# Changing a nanobody's interface with a YezG family immunity protein

This site on a YezG family immunity protein from Eubacteriales mixes nonpolar and charged surface. A helix presents alanines, leucine and phenylalanine, with acidic residues at one end, mostly basic ones at the other, and a strand nearby. A binder has to cover the nonpolar middle while accommodating the charges around it.

All structures here are computed, and every statement about binding comes from a prediction of the interface, not a measurement.

Target: MMNDKIYQLIFDAVSDFLPEEWTDLIVYLEHGEEAYSYCFYVKTHGKYIKCFDLNIPEEKLLAAFARIEKKVSTERNKLDKCWSNMTMIIDGNGNMKTDFDYTDLSRGNYHYKKAWKKKYLV

Starting nanobody: EVQLVESGGGTVQPGGSLRLSCEVSGTTDRIILMGWDRQAPGKQRELVATITSDGGKNYADSVKGRFAISRDKDKNTVYLEMNNLKPEDTAVYYCDVILRIGRGLRLRESWGQGTQVTVSS

Predicted starting complex, target first:
């Protein structure tokens, strides 16, 4: 079980990047053995926009993800069974949900990400 | 292969100061975060300070106001100025770097071998 403070840290790290009006935030945190891949999607005006399409300077986005990774990796290393992906969902009412996946992504994540988008970006 | 070389550790009296340095070499990957963790005997490794490529700095509550992190971009070197040192600051201090590998948002973390800081009481 991840420390509950981690979820607030993740939100705080990306909250300044969100448009003024938004309803849903979906965070994608993929962890491999040597590398990690992070992104988020925000729903605004009925449409999901990927973090790369929010006109955020790339340097600021990468710095935020590095700060998240520092804390997330520490908490993940404490677990008996390490997840390969975490999805954090904040809906329009402020409710937060977290889903963990243990699928082996070491050989690629293309199909996993495609299914993930269909599942979460509704 | 990325290499991190720490220096500046040692023994000081309470109230003393030390400056740690860490030079990062052996990579052309973009450095996104540099920082310091520490681990005292019998304790879990804890974050001390970070500096990100956008200039943002973060500190553990236990060191705020006493420690200052800075970076020399030209040398890929991170510094930790430690002032008003206390016995509880005694630990092995590890240099930390997070690199952007490839295109996109893939990140990789690497650690130094550590340098001992001892605050004798």
């Amino acid at each position: 079980m991840m420390n509950d403070k981690i979820y607030q840290l993740i939100f705080d790290a990306v909250s300044d990047f969100l448009p003024e009006e938004w309803t849903d935030l979906i965070v994608y945190l993929e962890h491999g053995e040597e590398a990690y891949s992070y992104c988020f999607y925000v729903k605004t005006h009925g449409k999901y926009i990927k973090c790369f399409d929010l006109n955020i300077p790339e340097e600021k986005l990468l710095a935020a993800f590095a700060r998240i990774e520092k804390k997330v990796s520490t908490e993940r290393n404490k677990l008996d069974k390490c997840w390969s992906n975490m999805t954090m969902i904040i809906d329009g009412n402020g409710n937060m949900k977290t889903d963990f996946d243990y699928t082996d992504l070491s050989r690629g994540n293309y199909h996993y990400k495609k299914a993930w988008k269909k599942k979460y970006l509704v | 292969e990325v290499q991190l070389v720490e220096s500046g550790g040692g023994t000081v009296q309470p109230g003393g100061s030390l400056r740690l340095s860490c030079e990062v070499s052996g990579t052309t990957d973009r450095i996104i975060l540099m920082g310091w963790d520490r681990q005292a005997p019998g304790k879990q490794r804890e974050l001390v300070a970070t500096i990100t490529s956008d200039g943002g700095k973060n500190y553990a509550d236990s060191v705020k106001g006493r420690f200052a992190i800075s970076r020399d971009k030209d040398k890929n070197t991170v510094y930790l100025e430690m002032n008003n040192l206390k016995p509880e600051d005694t630990a092995v201090y590890y240099c930390d770097v997070i690199l952007r590998i490839g295109r996109g948002l893939r990140l990789r973390e690497s650690w130094g071998q550590g340098t001992q800081v001892t605050v004798s009481s």

Numbering is sequential along each chain, not by an antibody scheme. Each design is made from, and compared with, the parent sequence, the best one so far.

## 1. Position 33

Asparagine goes in place of Leu33, a CDR1 residue resting on target Ala66 and Lys70. Predicted binding is greatly reduced. No reliable pose emerges, but a polar amide probably makes a poor cover for this nonpolar patch.

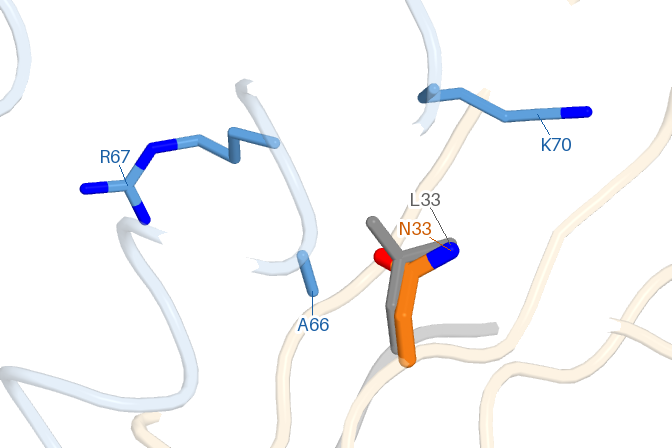
Asparagine (orange) in place of binder Leu33 (gray), with target Ala66, Arg67 and Lys70 (blue). Dashes in these pictures mark polar contacts in a single prediction; only those that persist from model to model count as bonds in the text.

## 2. Positions 32 and 105

This design has phenylalanine in place of Ile32 (CDR1) and methionine in place of Leu105 (CDR3). The isoleucine touches target Leu62 and Ala66, and the leucine touches target Phe52, Leu62 and Phe65. The calculation strongly disfavors the pair. The pose is uncertain, and neither change can be singled out.

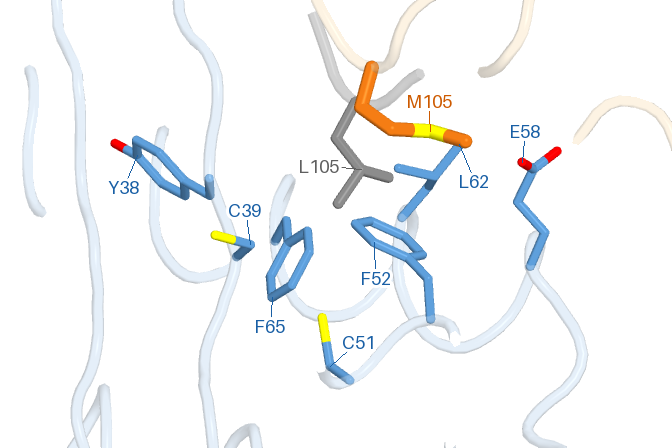
Methionine in place of binder Leu105, near target Phe52, Leu62 and Phe65.

## 3. Position 53

In CDR2, methionine stands in place of Ser53, which lies against target Glu59. The change is predicted to destabilize the complex. Methionine finds no lasting partner, and binder Thr52 loses its hydrogen bond to target Arg67, although binder Arg106 gains a salt bridge to target Glu30. The longer side chain may displace the loop.

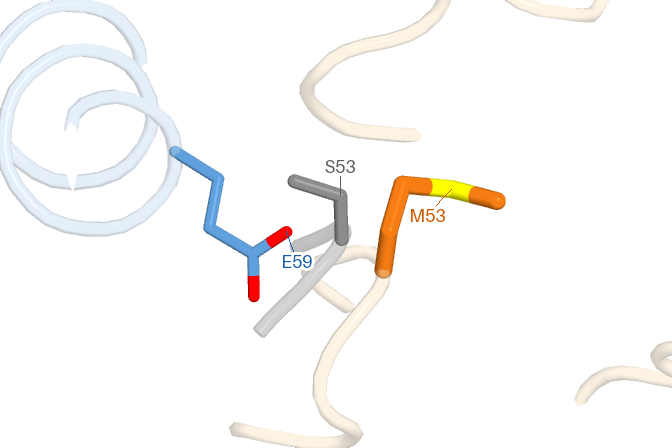
Methionine in place of binder Ser53, near target Glu59.

## 4. Position 33

Tyrosine in place of Leu33 changes the residue covering target Ala66 and Lys70. This design is expected to be a weaker binder. The ring keeps both partners, but binder Ile32 leaves target Ala66 and binder Leu107 leaves target Phe65. Its bulk plausibly disturbs the neighboring packing.

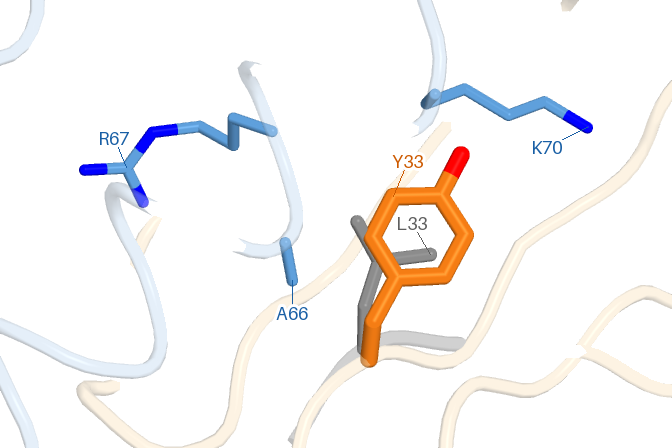
Tyrosine in place of binder Leu33, with target Ala66, Arg67 and Lys70.

## 5. Position 106

Leucine goes in place of Arg106, a CDR3 residue that only grazes target Tyr36 and Ser37. Predicted binding is essentially unchanged, and the parent sequence stays. Leucine meets target Ala35, a gain perhaps offset by packing lost along the target helix.

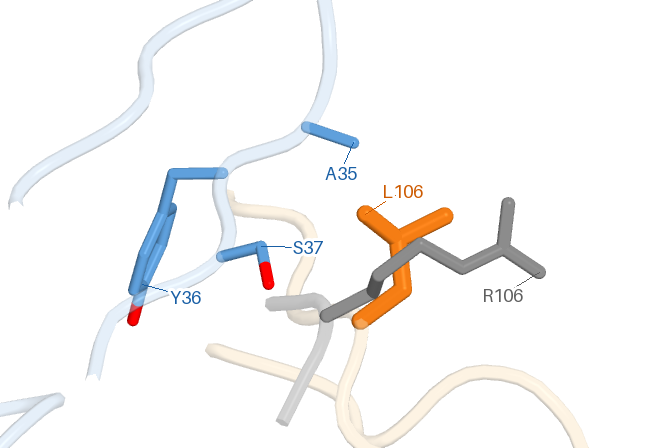
Leucine in place of binder Arg106, beside target Ala35, Tyr36 and Ser37.

## 6. Position 100

CDR3 receives glutamine in place of Arg100, which forms a salt bridge with target Glu58 and leans on target Leu62. Predicted binding is improved, and this becomes the parent sequence. Glutamine hydrogen-bonds to Glu58 and keeps the Leu62 contact. A shorter, neutral side chain may be easier to bury at the edge of the nonpolar patch.

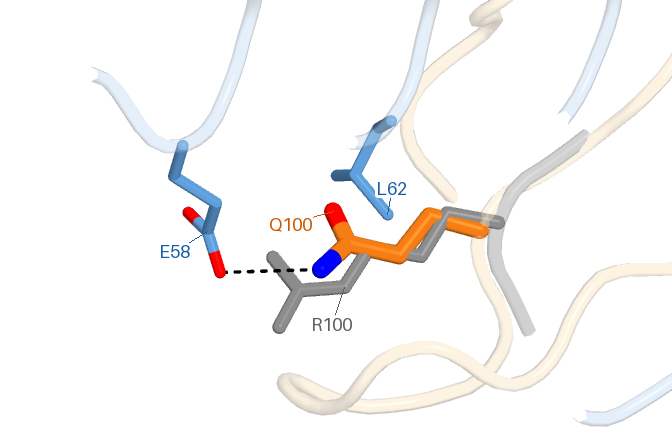
Glutamine in place of binder Arg100, with target Glu58 and Leu62.

## 7. Positions 58 and 105

Tyrosine in place of Asn58 (CDR2) comes with tryptophan in place of Leu105. The asparagine brushes target Lys71, while the leucine now sits among target Cys39, Phe52, Leu61, Leu62 and Phe65. The predicted effect is neutral, and neither change is kept. Tyrosine hydrogen-bonds to Lys71, while tryptophan retains only Phe52 and Leu62. Gains and losses may cancel.

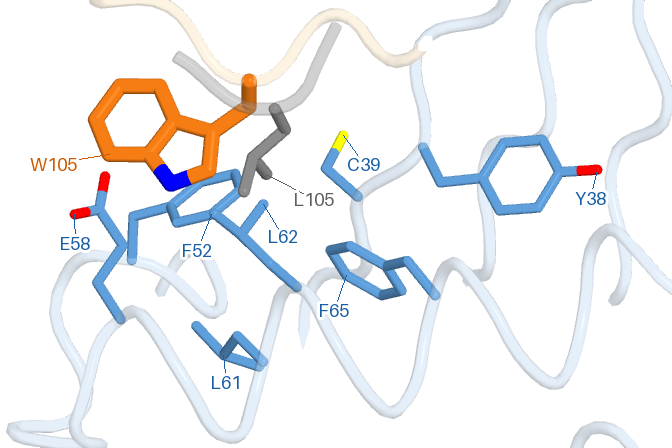
Tryptophan in place of binder Leu105, near target Phe52, Leu62 and Phe65.

## 8. Positions 107 and 108

CDR3 takes phenylalanine in place of Leu107 and methionine in place of Arg108. The leucine touches target Phe65 and Ala66 and shares a backbone hydrogen bond with target Tyr36, while the arginine hardly reaches target Glu34. Predicted binding is reduced. Phenylalanine keeps the backbone bond but shifts onto target Tyr36 and Leu62, and methionine meets Glu34. Binder Ser53 and Gln100 lose their hydrogen bonds to target Glu59 and Glu58, suggesting that the pair shifts the pose.

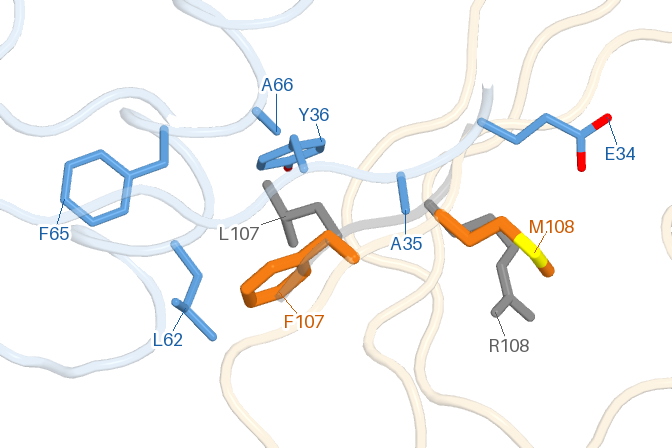
Phenylalanine and methionine in place of binder Leu107 and Arg108, near target Glu34, Tyr36 and Phe65.

## 9. Position 105

Phenylalanine goes in place of Leu105, in the nonpolar cluster around target Phe52, Leu62 and Phe65. The calculation shows no real preference, so leucine stays. The ring touches target Phe52, Glu58 and Leu62 but not Cys39, Leu61 or Phe65, apparently an even trade.

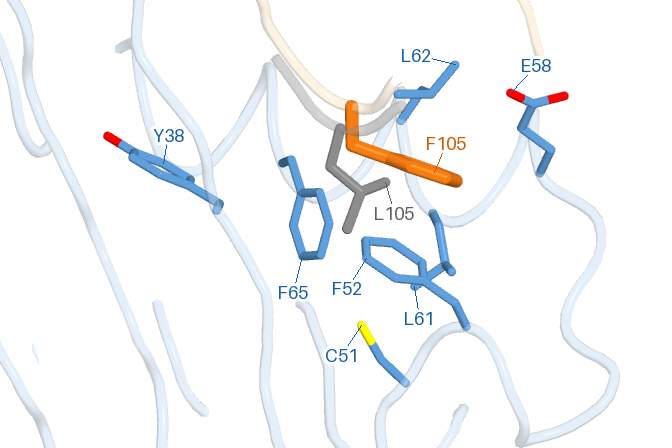
Phenylalanine in place of binder Leu105, with target Phe52, Glu58 and Leu62.

## 10. Position 33

Aspartate stands in place of Leu33, over target Ala66 and Lys70. The change is predicted to destabilize the complex severely. No dependable pose is found. Stripping water from a carboxylate beside alanine probably costs more than the nearby lysine can repay.

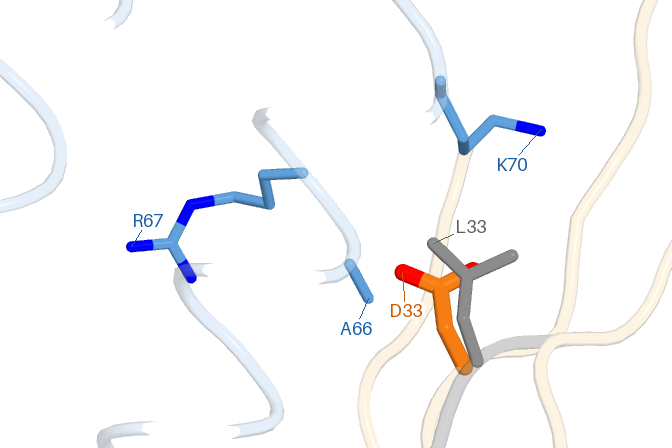
Aspartate in place of binder Leu33, near target Ala66, Arg67 and Lys70.

## 11. Position 105

Tyrosine goes in place of Leu105, whose partners include target Phe52, Leu62 and Phe65. The change is predicted to stabilize the complex and joins Gln100 in the parent sequence. Tyrosine lies against target Phe52, Glu58 and Leu62, while binder Leu107 moves from target Phe65 and Ala66 to Tyr36. Phenylalanine has the same partners without the benefit, so the contacts do not explain the difference. The hydroxyl may suit the polar rim near Glu58.

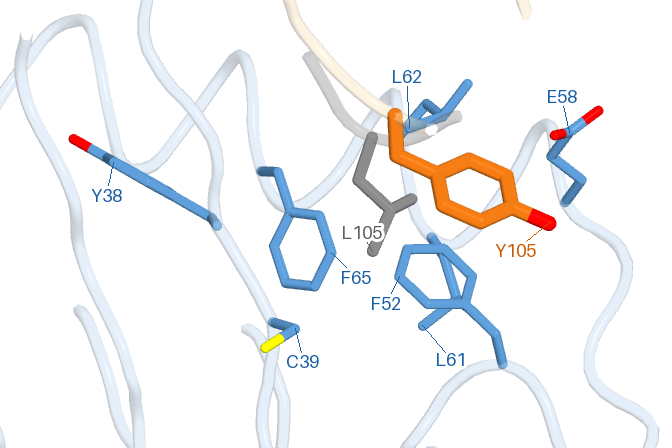
Tyrosine in place of binder Leu105, with target Phe52, Glu58 and Leu62.

## 12. Position 103

Serine goes in place of Arg103, a CDR3 residue with no persistent target contact. Predicted binding is about the same, and the change is dropped. Serine also stays clear of the target, which probably explains the indifference.

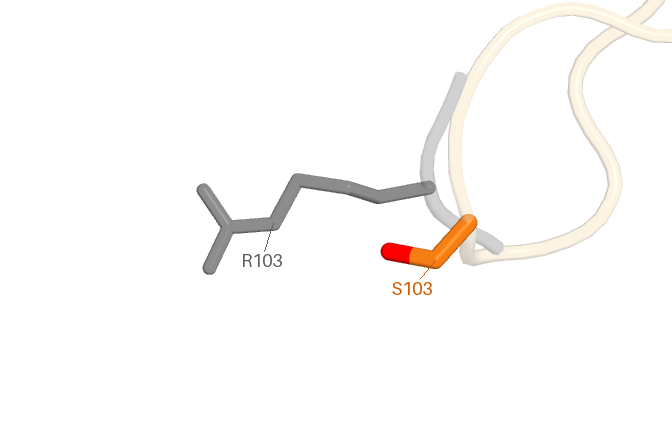
Serine in place of binder Arg103, with no target residue near enough to draw.

## 13. Position 107

This design puts tryptophan in place of Leu107, which now meets target Tyr36 through packing and the backbone hydrogen bond. It is expected to be a much weaker binder. Tryptophan keeps both interactions and adds target Tyr38, Phe65 and Glu69, so the contacts alone do not account for the loss. The indole may crowd the space between strand and helix.

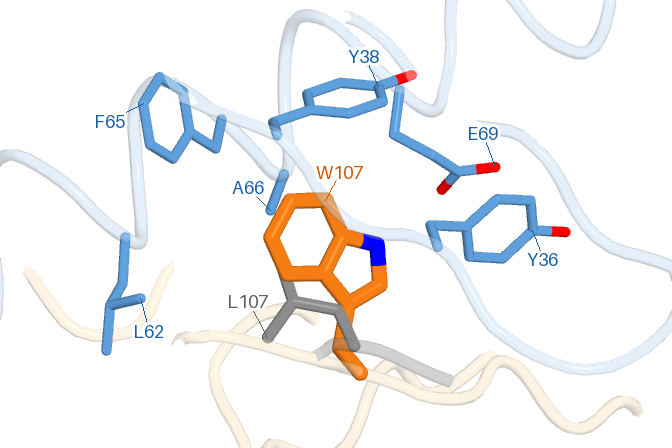
Tryptophan in place of binder Leu107, among target Tyr36, Tyr38, Phe65 and Glu69.

## 14. Position 53

Aspartate stands in place of Ser53, which now hydrogen-bonds to target Glu59. The predicted effect is negative. The bond gives way to neighboring carboxylates, which likely repel each other. Like methionine, aspartate lacks serine's small hydrogen-bond donor.

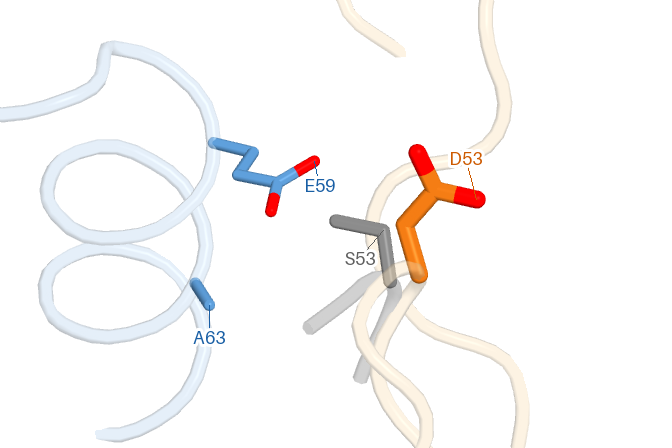
Aspartate in place of binder Ser53, near target Glu59 and Ala63.

## 15. Position 96

At the base of CDR3, tryptophan goes in place of Asp96, a salt-bridge partner of target Lys70. The design is disfavored by the calculation. The ring rests on Lys70 without pairing its charge, and binder Thr52 loses hold of target Ala63 and Arg67. Both lost charge and added bulk may contribute.

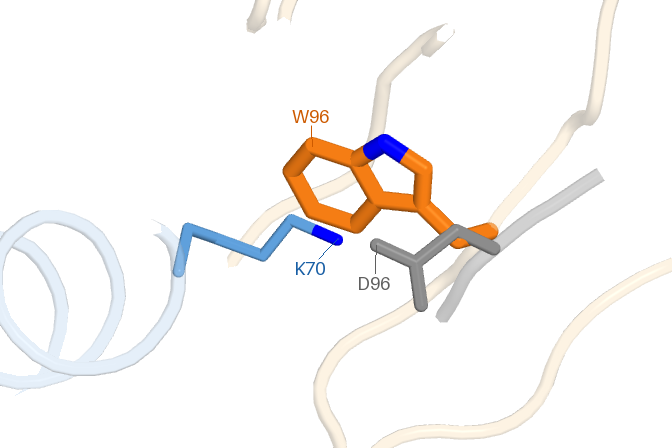
Tryptophan in place of binder Asp96, beside target Lys70.

## 16. Position 30

CDR1 receives lysine in place of Arg30, which pairs with target Glu58. Predicted binding is effectively unchanged, so arginine remains. Lysine bridges to target Glu59 instead, and the adjacent acids seem to serve about equally well.

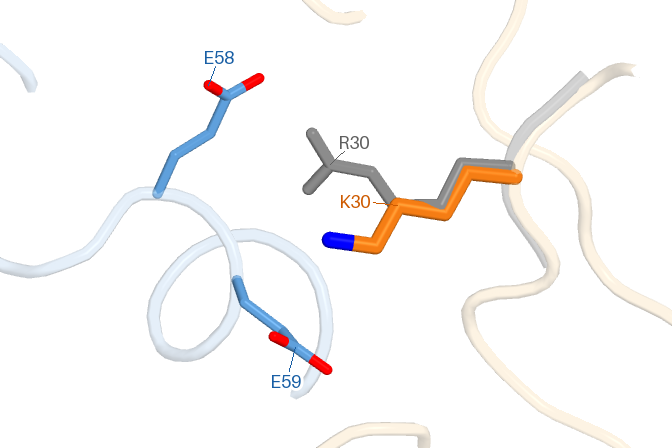
Lysine in place of binder Arg30, with target Glu58 and Glu59.

## 17. Position 54

Phenylalanine goes in place of Asp54, a CDR2 residue that touches target Ala63 and forms a salt bridge with target Arg67. The predicted effect is neutral, and the parent sequence stands. The ring spreads over target Glu59, Lys60 and Ala63. That packing may make up for losing both the bridge and binder Thr52's hydrogen bond to Arg67.

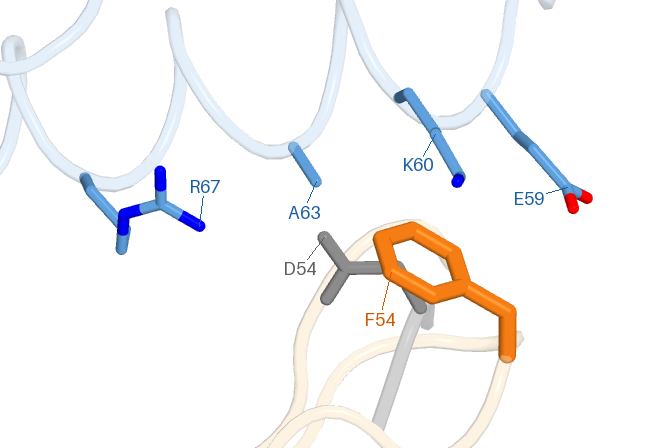
Phenylalanine in place of binder Asp54, near target Glu59, Lys60, Ala63 and Arg67.

## 18. Positions 57 and 98

Leucine in place of Lys57 (CDR2) accompanies valine in place of Ile98 (CDR3). The lysine has no stable target partner, while the isoleucine touches target Ala66 and Lys70. The calculation favors the pair, and both changes are kept. Leucine stays off the target, and valine only skims target Tyr36 and Ala66. Binder Leu47, in the framework, now reaches target Lys70, and binder Leu107 regains target Ala66. The smaller valine might let its neighbors settle closer, but neither change is tested alone.

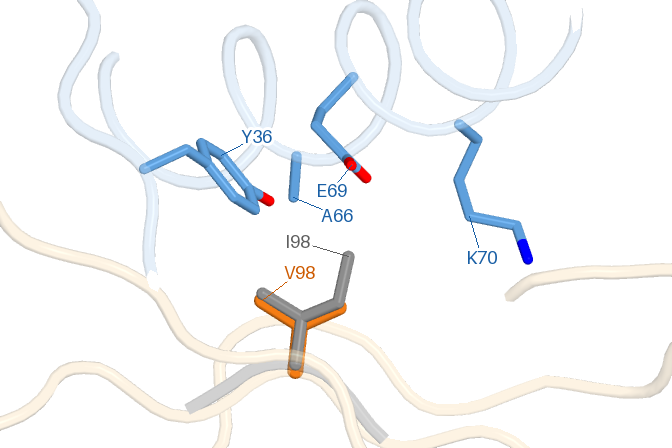
Valine in place of binder Ile98, near target Tyr36, Ala66, Glu69 and Lys70.

## What the predictions favor

Design 18 is the best overall. It carries Leu57, Val98, Gln100 and Tyr105, has a confidently modelled interface, and is expected to be a far stronger binder than the starting nanobody.

Final nanobody: EVQLVESGGGTVQPGGSLRLSCEVSGTTDRIILMGWDRQAPGKQRELVATITSDGGLNYADSVKGRFAISRDKDKNTVYLEMNNLKPEDTAVYYCDVVLQIGRGYRLRESWGQGTQVTVSS

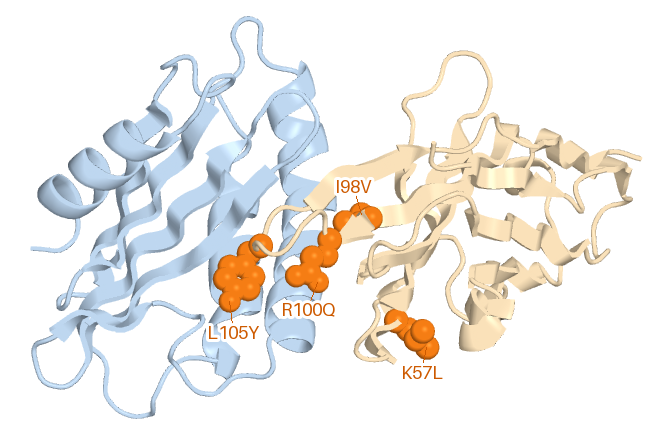
The final complex, with the target pale blue, the binder pale orange and the side chains that differ from the start as orange spheres.

At the center, the predictions favor medium-sized aliphatic side chains. Binder Ile32 covers target Leu62, and binder Leu33 and Leu107 cover target Ala66, with the Leu107 backbone bonded to target Tyr36. Binder position 105, beside target Phe52, appears to have room for a ring, and tyrosine is the preferred one.

At the acidic end, they favor neutral hydrogen-bond donors at binder Gln100 and Ser53, facing target Glu58 and Glu59, while either arginine or lysine serves at binder position 30. At the basic end, binder Asp37, Asp96 and Glu109 surround target Lys70. Binder Thr52 and Asp54 engage target Arg67, though aromatic packing can stand in at position 54.

The predictions argue against polar, charged or bulky replacements for binder Leu33, large rings at 107, a long or acidic side chain at 53, and trading the acid at 96 for tryptophan. Side chains that match the local size and polarity tend to fare better than those that simply touch more of the target.